Engineer: This site on the Pseudomonas SiaC family regulatory phosphoprotein domain-containing protein sets phenylalanines among many acidic side chains and a lysine. How does a 70-residue minibinder cover the greasy parts without stranding a charge away from water?

Target sequence: MDNFYIEATATSPEVDFRFDQHLLSMKGESYPENAAAFYAPIVQQLRAFLDAKEGVTITANIALAYFNSSSTKMLFSIFDALDQSAAAGNRIEVNWYYEEEDETIFEFGEELKADFTSIIFNDHPVTT

Starting binder: MTPQEQLEAEIRAEYEAYKSAVEQGLITDVETFREVIHALFRGIRDSEDDELMEKLFDLIQILAAMVRSN

Folding the sequences together gives this model.
């Protein structure tokens, strides 16, 4: 399947799914007007890729400087797909990047870590 | 009351209680609140109610405010 790319905007993150390298990336800020519409193709592509893989290592780098409440549901869908893939026998390594001073992003990462236990979840505090 | 309505009522109650504690400058038990939030997330894990997820994220923002107040 082809690599999948969405250019960042002021209100939506860059999405860079390099499926041929098993390297997934999302970075920027996420407060799109319609979170479901923005994330629907992302979740669809991710699930199609993960369902076709067995016994591989996949790395996901998530660096969201900000996200709103409506985006959190979509992040749960993304992490659910990653977790199901990990439970099915893939090695899923997630790198969660957050500004060290941003307690909200850190705490949401802790909720993801607690709810999705099959993935390897790595916290990466970043200073400014 | 349905299980979904009961869960929403619980989330709203926790939101008001902890928001009030932060506004009054009361530093409450952050670890206990974190555990409450974990339990609420587990309760809505299979829910398709997007409003519950948004309210639960509001509780995370209150938790973060409590931590920053320290």
């Amino acid at each position: 399947m082809d690599n999948f790319y969405i250019e960042a905007t002021a209100t939506s993150p860059e999405v860079d799914f390099r499926f041929d390298q098993h390297l997934l990336s999302m970075k920027g800020e996420s407060y799109p007007e319609n979170a479901a519409a923005f994330y629907a193709p992302i979740v669809q592509q991710l699930r199609a890729f993960l369902d076709a893989k067995e016994g591989v290592t996949i790395t996901a780098n998530i660096a969201l400087a900000y996200f709103n409440s409506s985006s959190t549901k979509m992040l749960f869908s993304i992490f659910d797909a990653l977790d199901q893939s990990a439970a099915a026998g893939n090695r899923i390594e997630v790198n969660w990047y957050y500004e060290e001073e941003d307690e909200t992003i850190f705490e949401f990462g802790e909720e993801l870590k607690a709810d999705f236990t099959s993935i390897i979840f790595n916290d990466h505090p970043v200073t400014t | 009351m349905t299980p979904q309505e009961q869960l929403e009522a619980e989330i709203r109650a926790e939101y008001e209680a902890y928001k009030s504690a932060v506004e009054q400058g009361l530093i409450t038990d952050v670890e206990t609140f974190r555990e409450v939030i974990h339990a609420l997330f587990r309760g809505i894990r299979d829910s398709e109610d997007d409003e519950l997820m948004e309210k639960l994220f509001d509780l995370i923002q209150i938790l973060a405010a409590m931590v920053r107040s320290n």

Analyst: Every structure and binding change here is computed from a model of the interface, not measured. At the start, the binder's helix 2 lies along target F76, E107, E111 and D115, while helix 3 reaches target S69, K73, E103, T104 and F108. Mutations always refer to the binder.

Engineer: Would you expect F41M to destabilise the complex?

Analyst: Yes, the complex is likely destabilised. Binder F41, in helix 2, rests against target F76 and E111, and with methionine no reliable pose emerges. A flexible chain may fill that space less well than the flat ring.

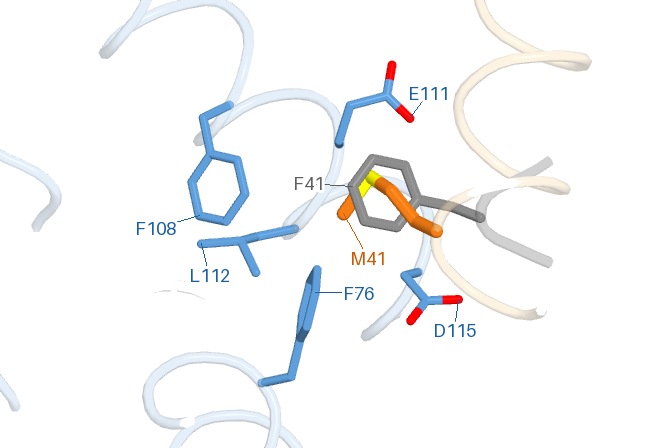
F41M near target F76, F108 and E111, with the old side chain gray, the new one orange and target residues blue. The close-ups each come from a single predicted structure, whose polar contacts are dashed; the text counts only contacts that most of the models share.

Engineer: Does F41V+D50V+I60N raise, lower or preserve binding?

Analyst: It lowers predicted binding. Besides shrinking binder F41, it changes two helix 3 residues: D50, which grazes target K73, and I60, which lies against target E107 and F108. Losing hydrophobic cover could hurt, but the variant cannot be placed with confidence, and no mutation is isolated.

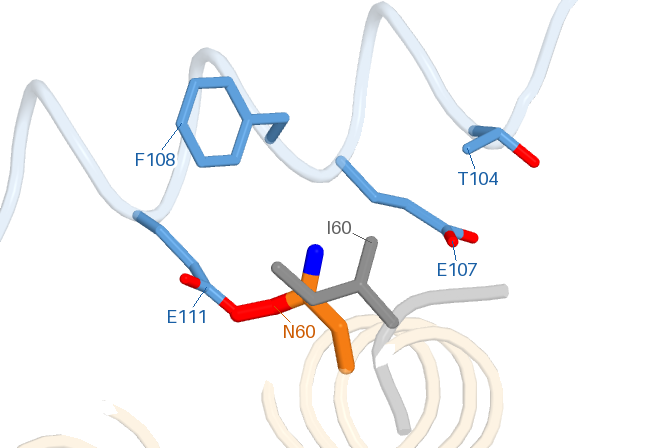
I60N beside target T104, E107, F108 and E111.

Engineer: Is R45E+D50N+I60V a stronger or weaker binder than the running best?

Analyst: Weaker, by prediction. Binder R45, in helix 2, hydrogen-bonds to the backbone of target D115. Glutamate cannot donate that bond and may be repelled there. D50N also removes a charge near target K73, and I60V trims a side chain touching target F108. The new pose is uncertain, as is the cause.

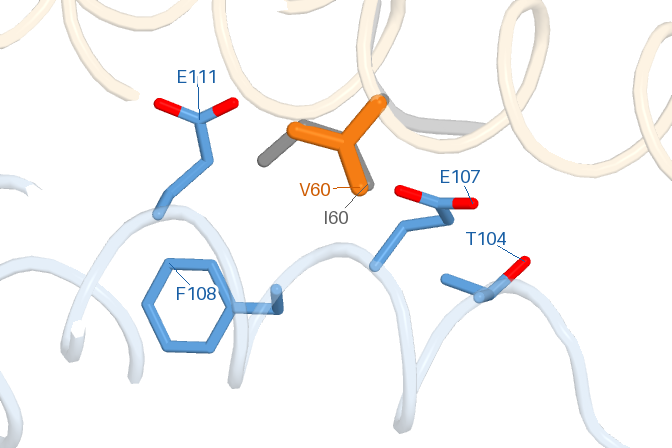
I60V beside target T104, E107, F108 and E111.

Engineer: Would swapping the running best for F33L improve our hit?

Analyst: No, it's predicted to be a lateral change. Neither side chain at this helix 2 position keeps a contact with the target, and both are hydrophobic. The starting design remains the running best.

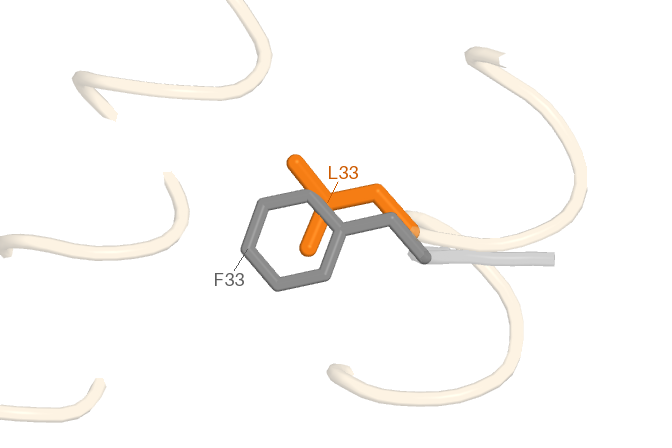
F33L, with no target residue close enough to draw.

Engineer: Might E8D+A21G+R45K be expected to bind more poorly?

Analyst: No; it is expected to bind far better, and becomes the running best. Binder positions 8 and 21, in helix 1, have no steady target contact before or after. K45 keeps the positive charge but gives up arginine's hydrogen bond to target D115, with no lasting replacement. The contacts don't explain the gain, which belongs to the three together.

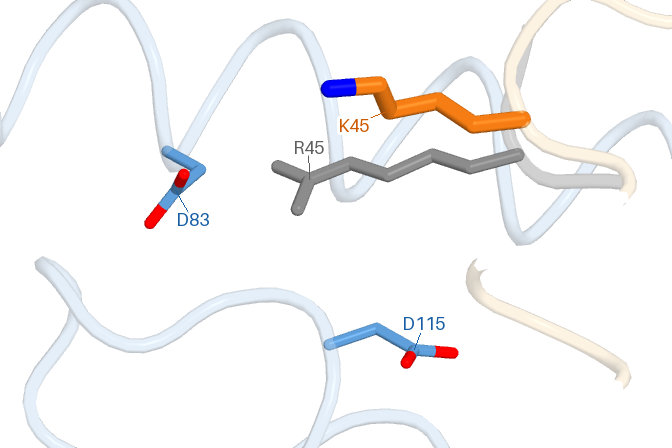
R45K with target D83 and D115.

Engineer: On that new background, would you expect H38M to destabilise the complex?

Analyst: Yes, it is likely destabilised severely. Binder H38, in helix 2, hydrogen-bonds to target E111 and sits against E111 and A114. The methionine variant has no dependable pose. Methionine offers bulk but no donor for a carboxylate, which suggests the polar bond matters.

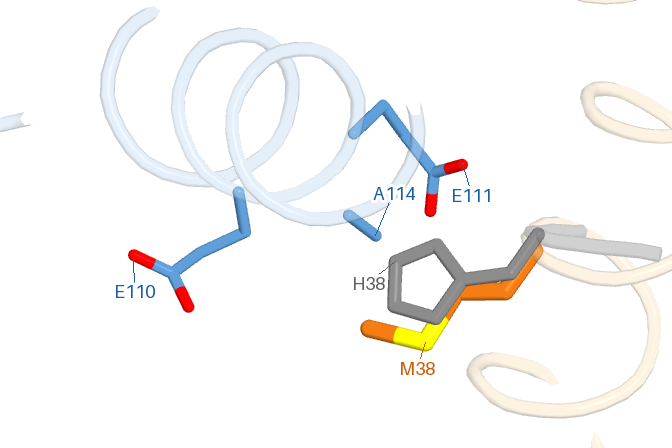
H38M with target E110, E111 and A114.

Engineer: Indicate whether R34A raises, lowers or preserves binding.

Analyst: It lowers predicted binding sharply. Binder R34, a helical turn from H38, forms a salt bridge with target E107. Alanine has neither the reach nor the charge, and the binder's placement becomes uncertain, so that pair probably helps anchor helix 2.

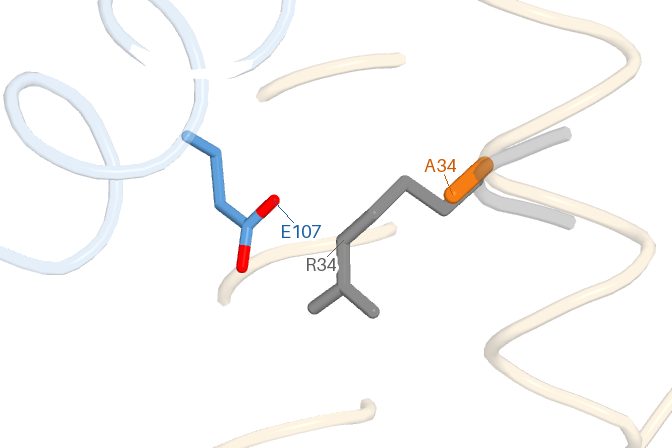
R34A with target E107.

Engineer: Is F41S+M53Y+R68I stronger or weaker than the running best?

Analyst: Neither; it is modelled about on par, and isn't kept. Binder S41 loses target F76 but still touches E111 and hydrogen-bonds to D115. In helix 3, Y53 adds target T72 to methionine's contacts with K73 and F76, while I68 settles against target E103, which arginine only brushed. Binder K45 also picks up target F76. These gains may offset the missing ring.

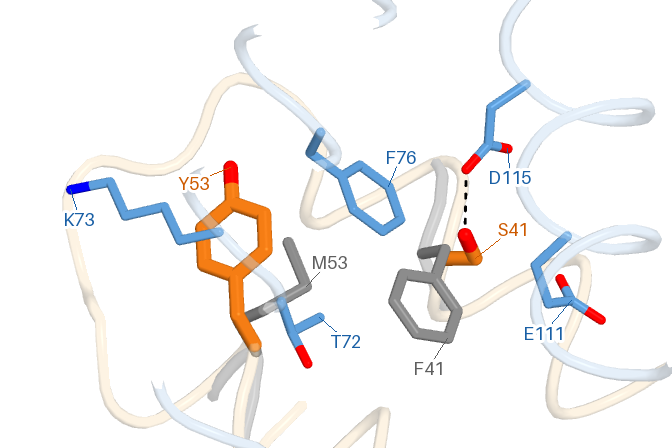
M53Y and F41S with target T72, K73, F76, E111 and D115.

Engineer: Would moving to F41Y+R42N improve our hit?

Analyst: No, a large setback is predicted. Binder Y41 keeps target F76 but trades E111 for D115, which binder H38 now also engages. Position 42 only skims target D115 with either residue. Losing a positive charge near an acidic surface may cost something, as may accommodating the hydroxyl, but this variant cannot separate them.

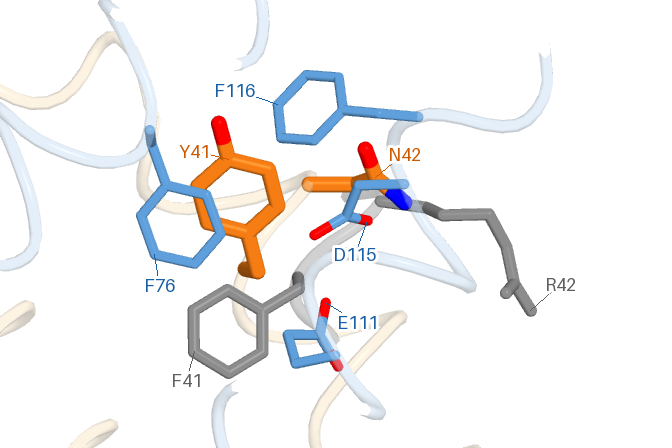
F41Y and R42N with target F76, E111, D115 and F116.

Engineer: Might R12L+Y18I bind more poorly?

Analyst: No; it is predicted to bind better, and both mutations carry forward. Neither helix 1 position holds a target contact before or after, yet the pose shifts. Binder F41 gains target T72, E107 and F108, while binder H38, M53 and E54 let go of target A114, F76 and S69, respectively. Changed packing within the binder may present its helices differently.

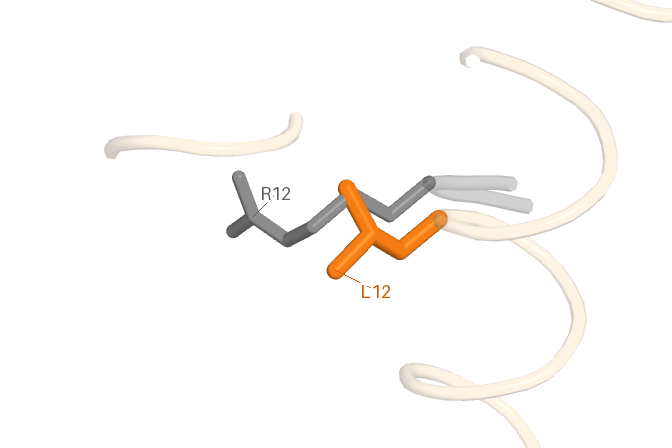
R12L, with the old binder laid onto the new pose and no target residue near enough to draw.

Engineer: Would you expect F41A+K45V to destabilise the complex?

Analyst: Yes, it is likely destabilised. Binder F41 now nestles among target T72, F76, E107, F108 and E111, whereas alanine reaches only E111. V45 still touches target F76, but position 45's backbone hydrogen bond to target K73 goes, as does binder E48's salt bridge to that lysine. Both lost packing and lost polar contacts plausibly contribute.

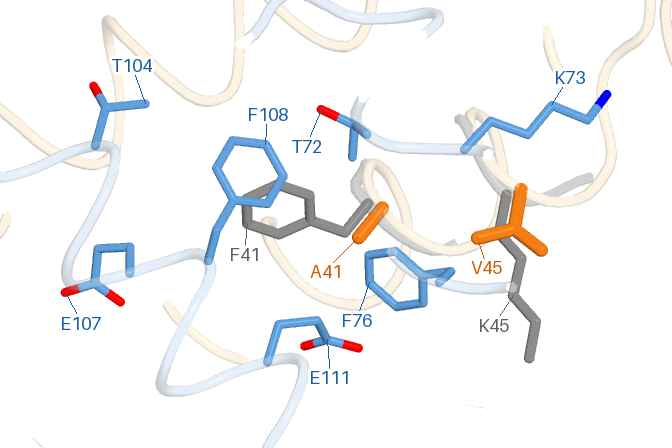
F41A and K45V with target T72, K73, F76, F108 and E111.

Engineer: Does F41D+S47E+Q61L raise, lower or preserve binding?

Analyst: It lowers computed binding greatly, leaving no trustworthy pose. Aspartate puts a negative charge where the ring lay among target phenylalanines and glutamates, probably a poor match. However, binder S47, in a loop, had a backbone hydrogen bond to target K73, and Q61, in helix 3, touched target T104, so those mutations may share the blame.

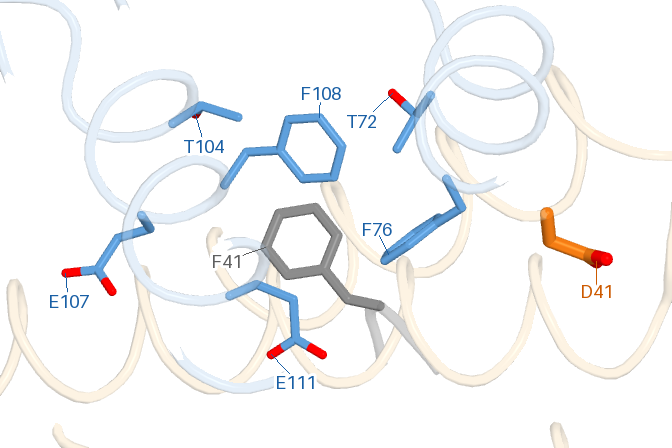
F41D laid onto the earlier design's pose, with target T72, F76, E107, F108 and E111.

Engineer: Is R42G+E54D a stronger or weaker binder than the running best?

Analyst: Much weaker, in the prediction. Binder D54, in helix 3, gains a hydrogen bond to target S69, which glutamate hardly reached. But the pose shifts: binder F41 loses target T72, E107 and F108, and binder H38 picks up target A114 and D115. Position 42 has no steady contact either way, though glycine may loosen helix 2. A new hydrogen bond need not mean a better interface.

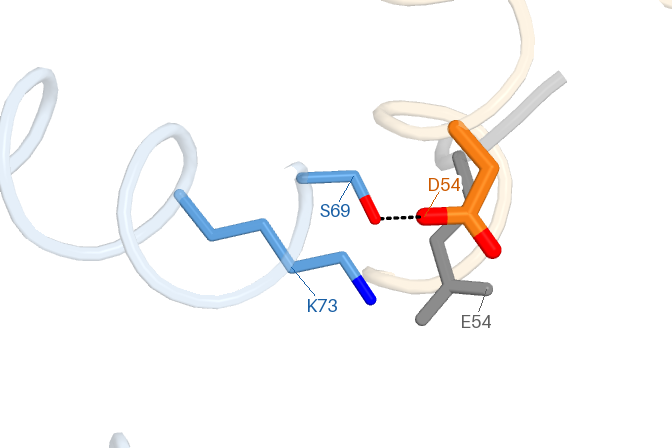
E54D with target S69 and K73, the old binder laid onto the new pose.

Engineer: Would swapping to K45Q+D46G+M53E improve our hit?

Analyst: No, a setback is expected. Binder E53 forms a salt bridge with target K73, where methionine simply packed, but binder E48 loses its own bridge to that lysine. Q45 keeps target F76 without the backbone bond to K73, and G46 drops aspartate's faint touch on K73. The new charge pair seems not to repay what is lost around it.

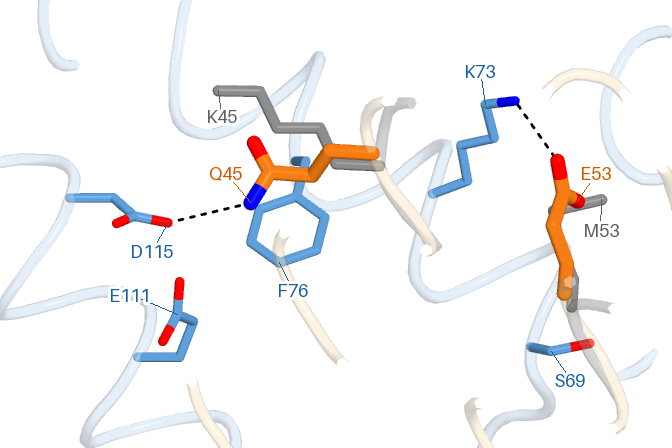
K45Q and M53E with target S69, K73, F76, E111 and D115.

Engineer: Might G43A be expected to bind more poorly?

Analyst: No; better binding is expected, and it becomes the running best. Neither residue at this helix 2 position holds a target contact. Nearby, binder R34 adds packing against target E107, and binder H38 gains a hydrogen bond to E107 and contact with target E110, although binder R68 leaves target E103. Alanine favors a helix more than glycine does, so it may steady the helix carrying R34 and H38.

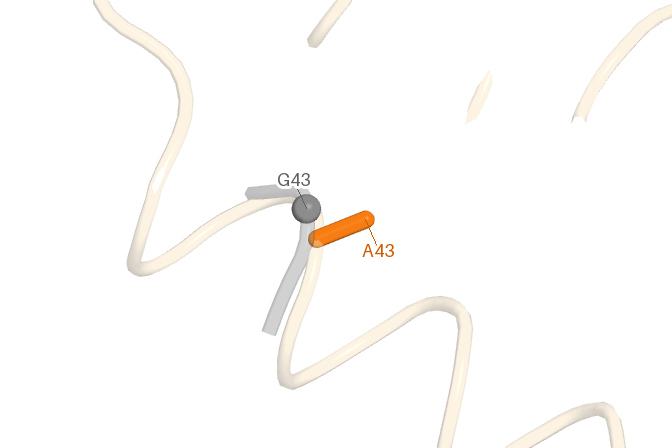
G43A, with no target residue within drawing range.

Engineer: Would you expect F41Y+Q61E to destabilise the complex?

Analyst: No, stability likely stays about the same, and the running best stands. Binder Y41 keeps the ring's contacts with target T72, E107, F108 and E111 and adds a hydrogen bond to the backbone of target T104. Binder position 61 only grazes target Y66 and T104 either way. Tyrosine can evidently fit, so the F41Y+R42N setback may reflect R42N or the earlier pose.

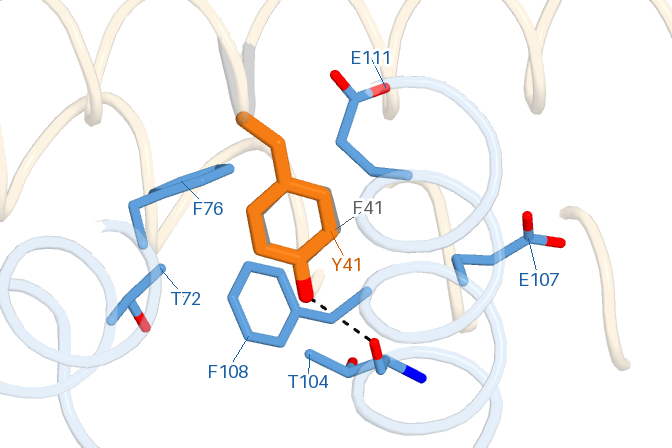
F41Y with target T72, T104, E107, F108 and E111.

Engineer: Indicate whether F57S+I60H+A64K raises, lowers or preserves binding.

Analyst: It lowers predicted binding by a wide margin. In helix 3, binder F57 covers target N68, S69 and T104, I60 lightly meets T104, and A64 fits against target E103 and T104. With all three polar, no convincing pose remains. Losing the ring or crowding alanine's place could outweigh any attraction between lysine and target E103.

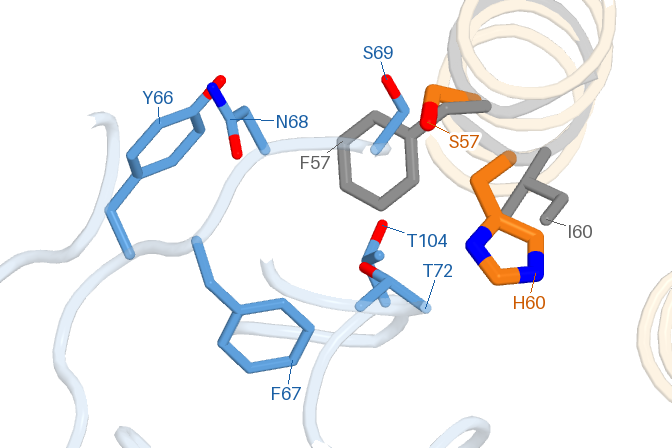
F57S and I60H laid onto the earlier design's pose, with target Y66, F67, N68, S69, T72 and T104.

Engineer: Which design comes out best overall?

Analyst: The one carrying E8D+R12L+Y18I+A21G+G43A+R45K. It is predicted to bind far better than the start, with a confidently modelled interface.

Final binder: MTPQEQLDAEILAEYEAIKSGVEQGLITDVETFREVIHALFRAIKDSEDDELMEKLFDLIQILAAMVRSN

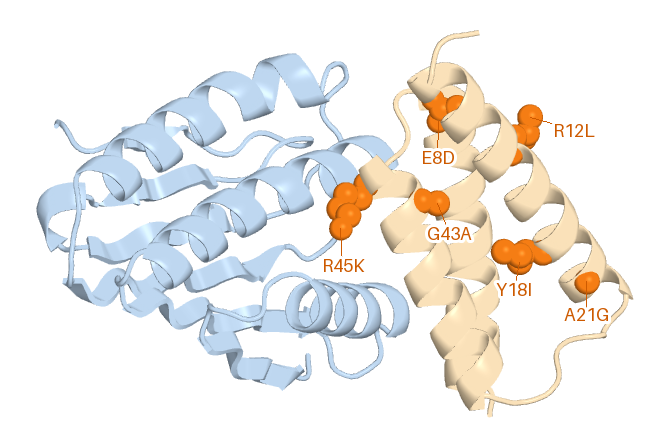
The final complex, target pale blue and binder pale orange, with side chains that differ from the start as orange spheres.

Engineer: What does this target want from a binder?

Analyst: The predictions favor positive charges and hydrogen-bond donors facing its acidic helix. The clearest cases are binder R34, paired with target E107, and binder H38, bonded to target E107 and E111. In the final model, binder R42 and K45 also form salt bridges with target E111 and D115, respectively, while target K73 is held by binder E48 and backbone bonds from K45 and S47.

They also favor an aromatic ring at binder position 41, against target T72 and F108, although serine was tolerated alongside other mutations. On helix 3, they favor a nonpolar face, with bulky F57 near target S69 and T104, and small A64 and V67 against target E103, though that evidence comes from contacts and combined mutations. Positions off the interface deserve attention too, since only K45 among the retained mutations touches the target steadily.

They argue against removing binder R34 or H38 and, less certainly, against an acid at position 41, new glycines in helix 2, or polar replacements across helix 3's nonpolar face.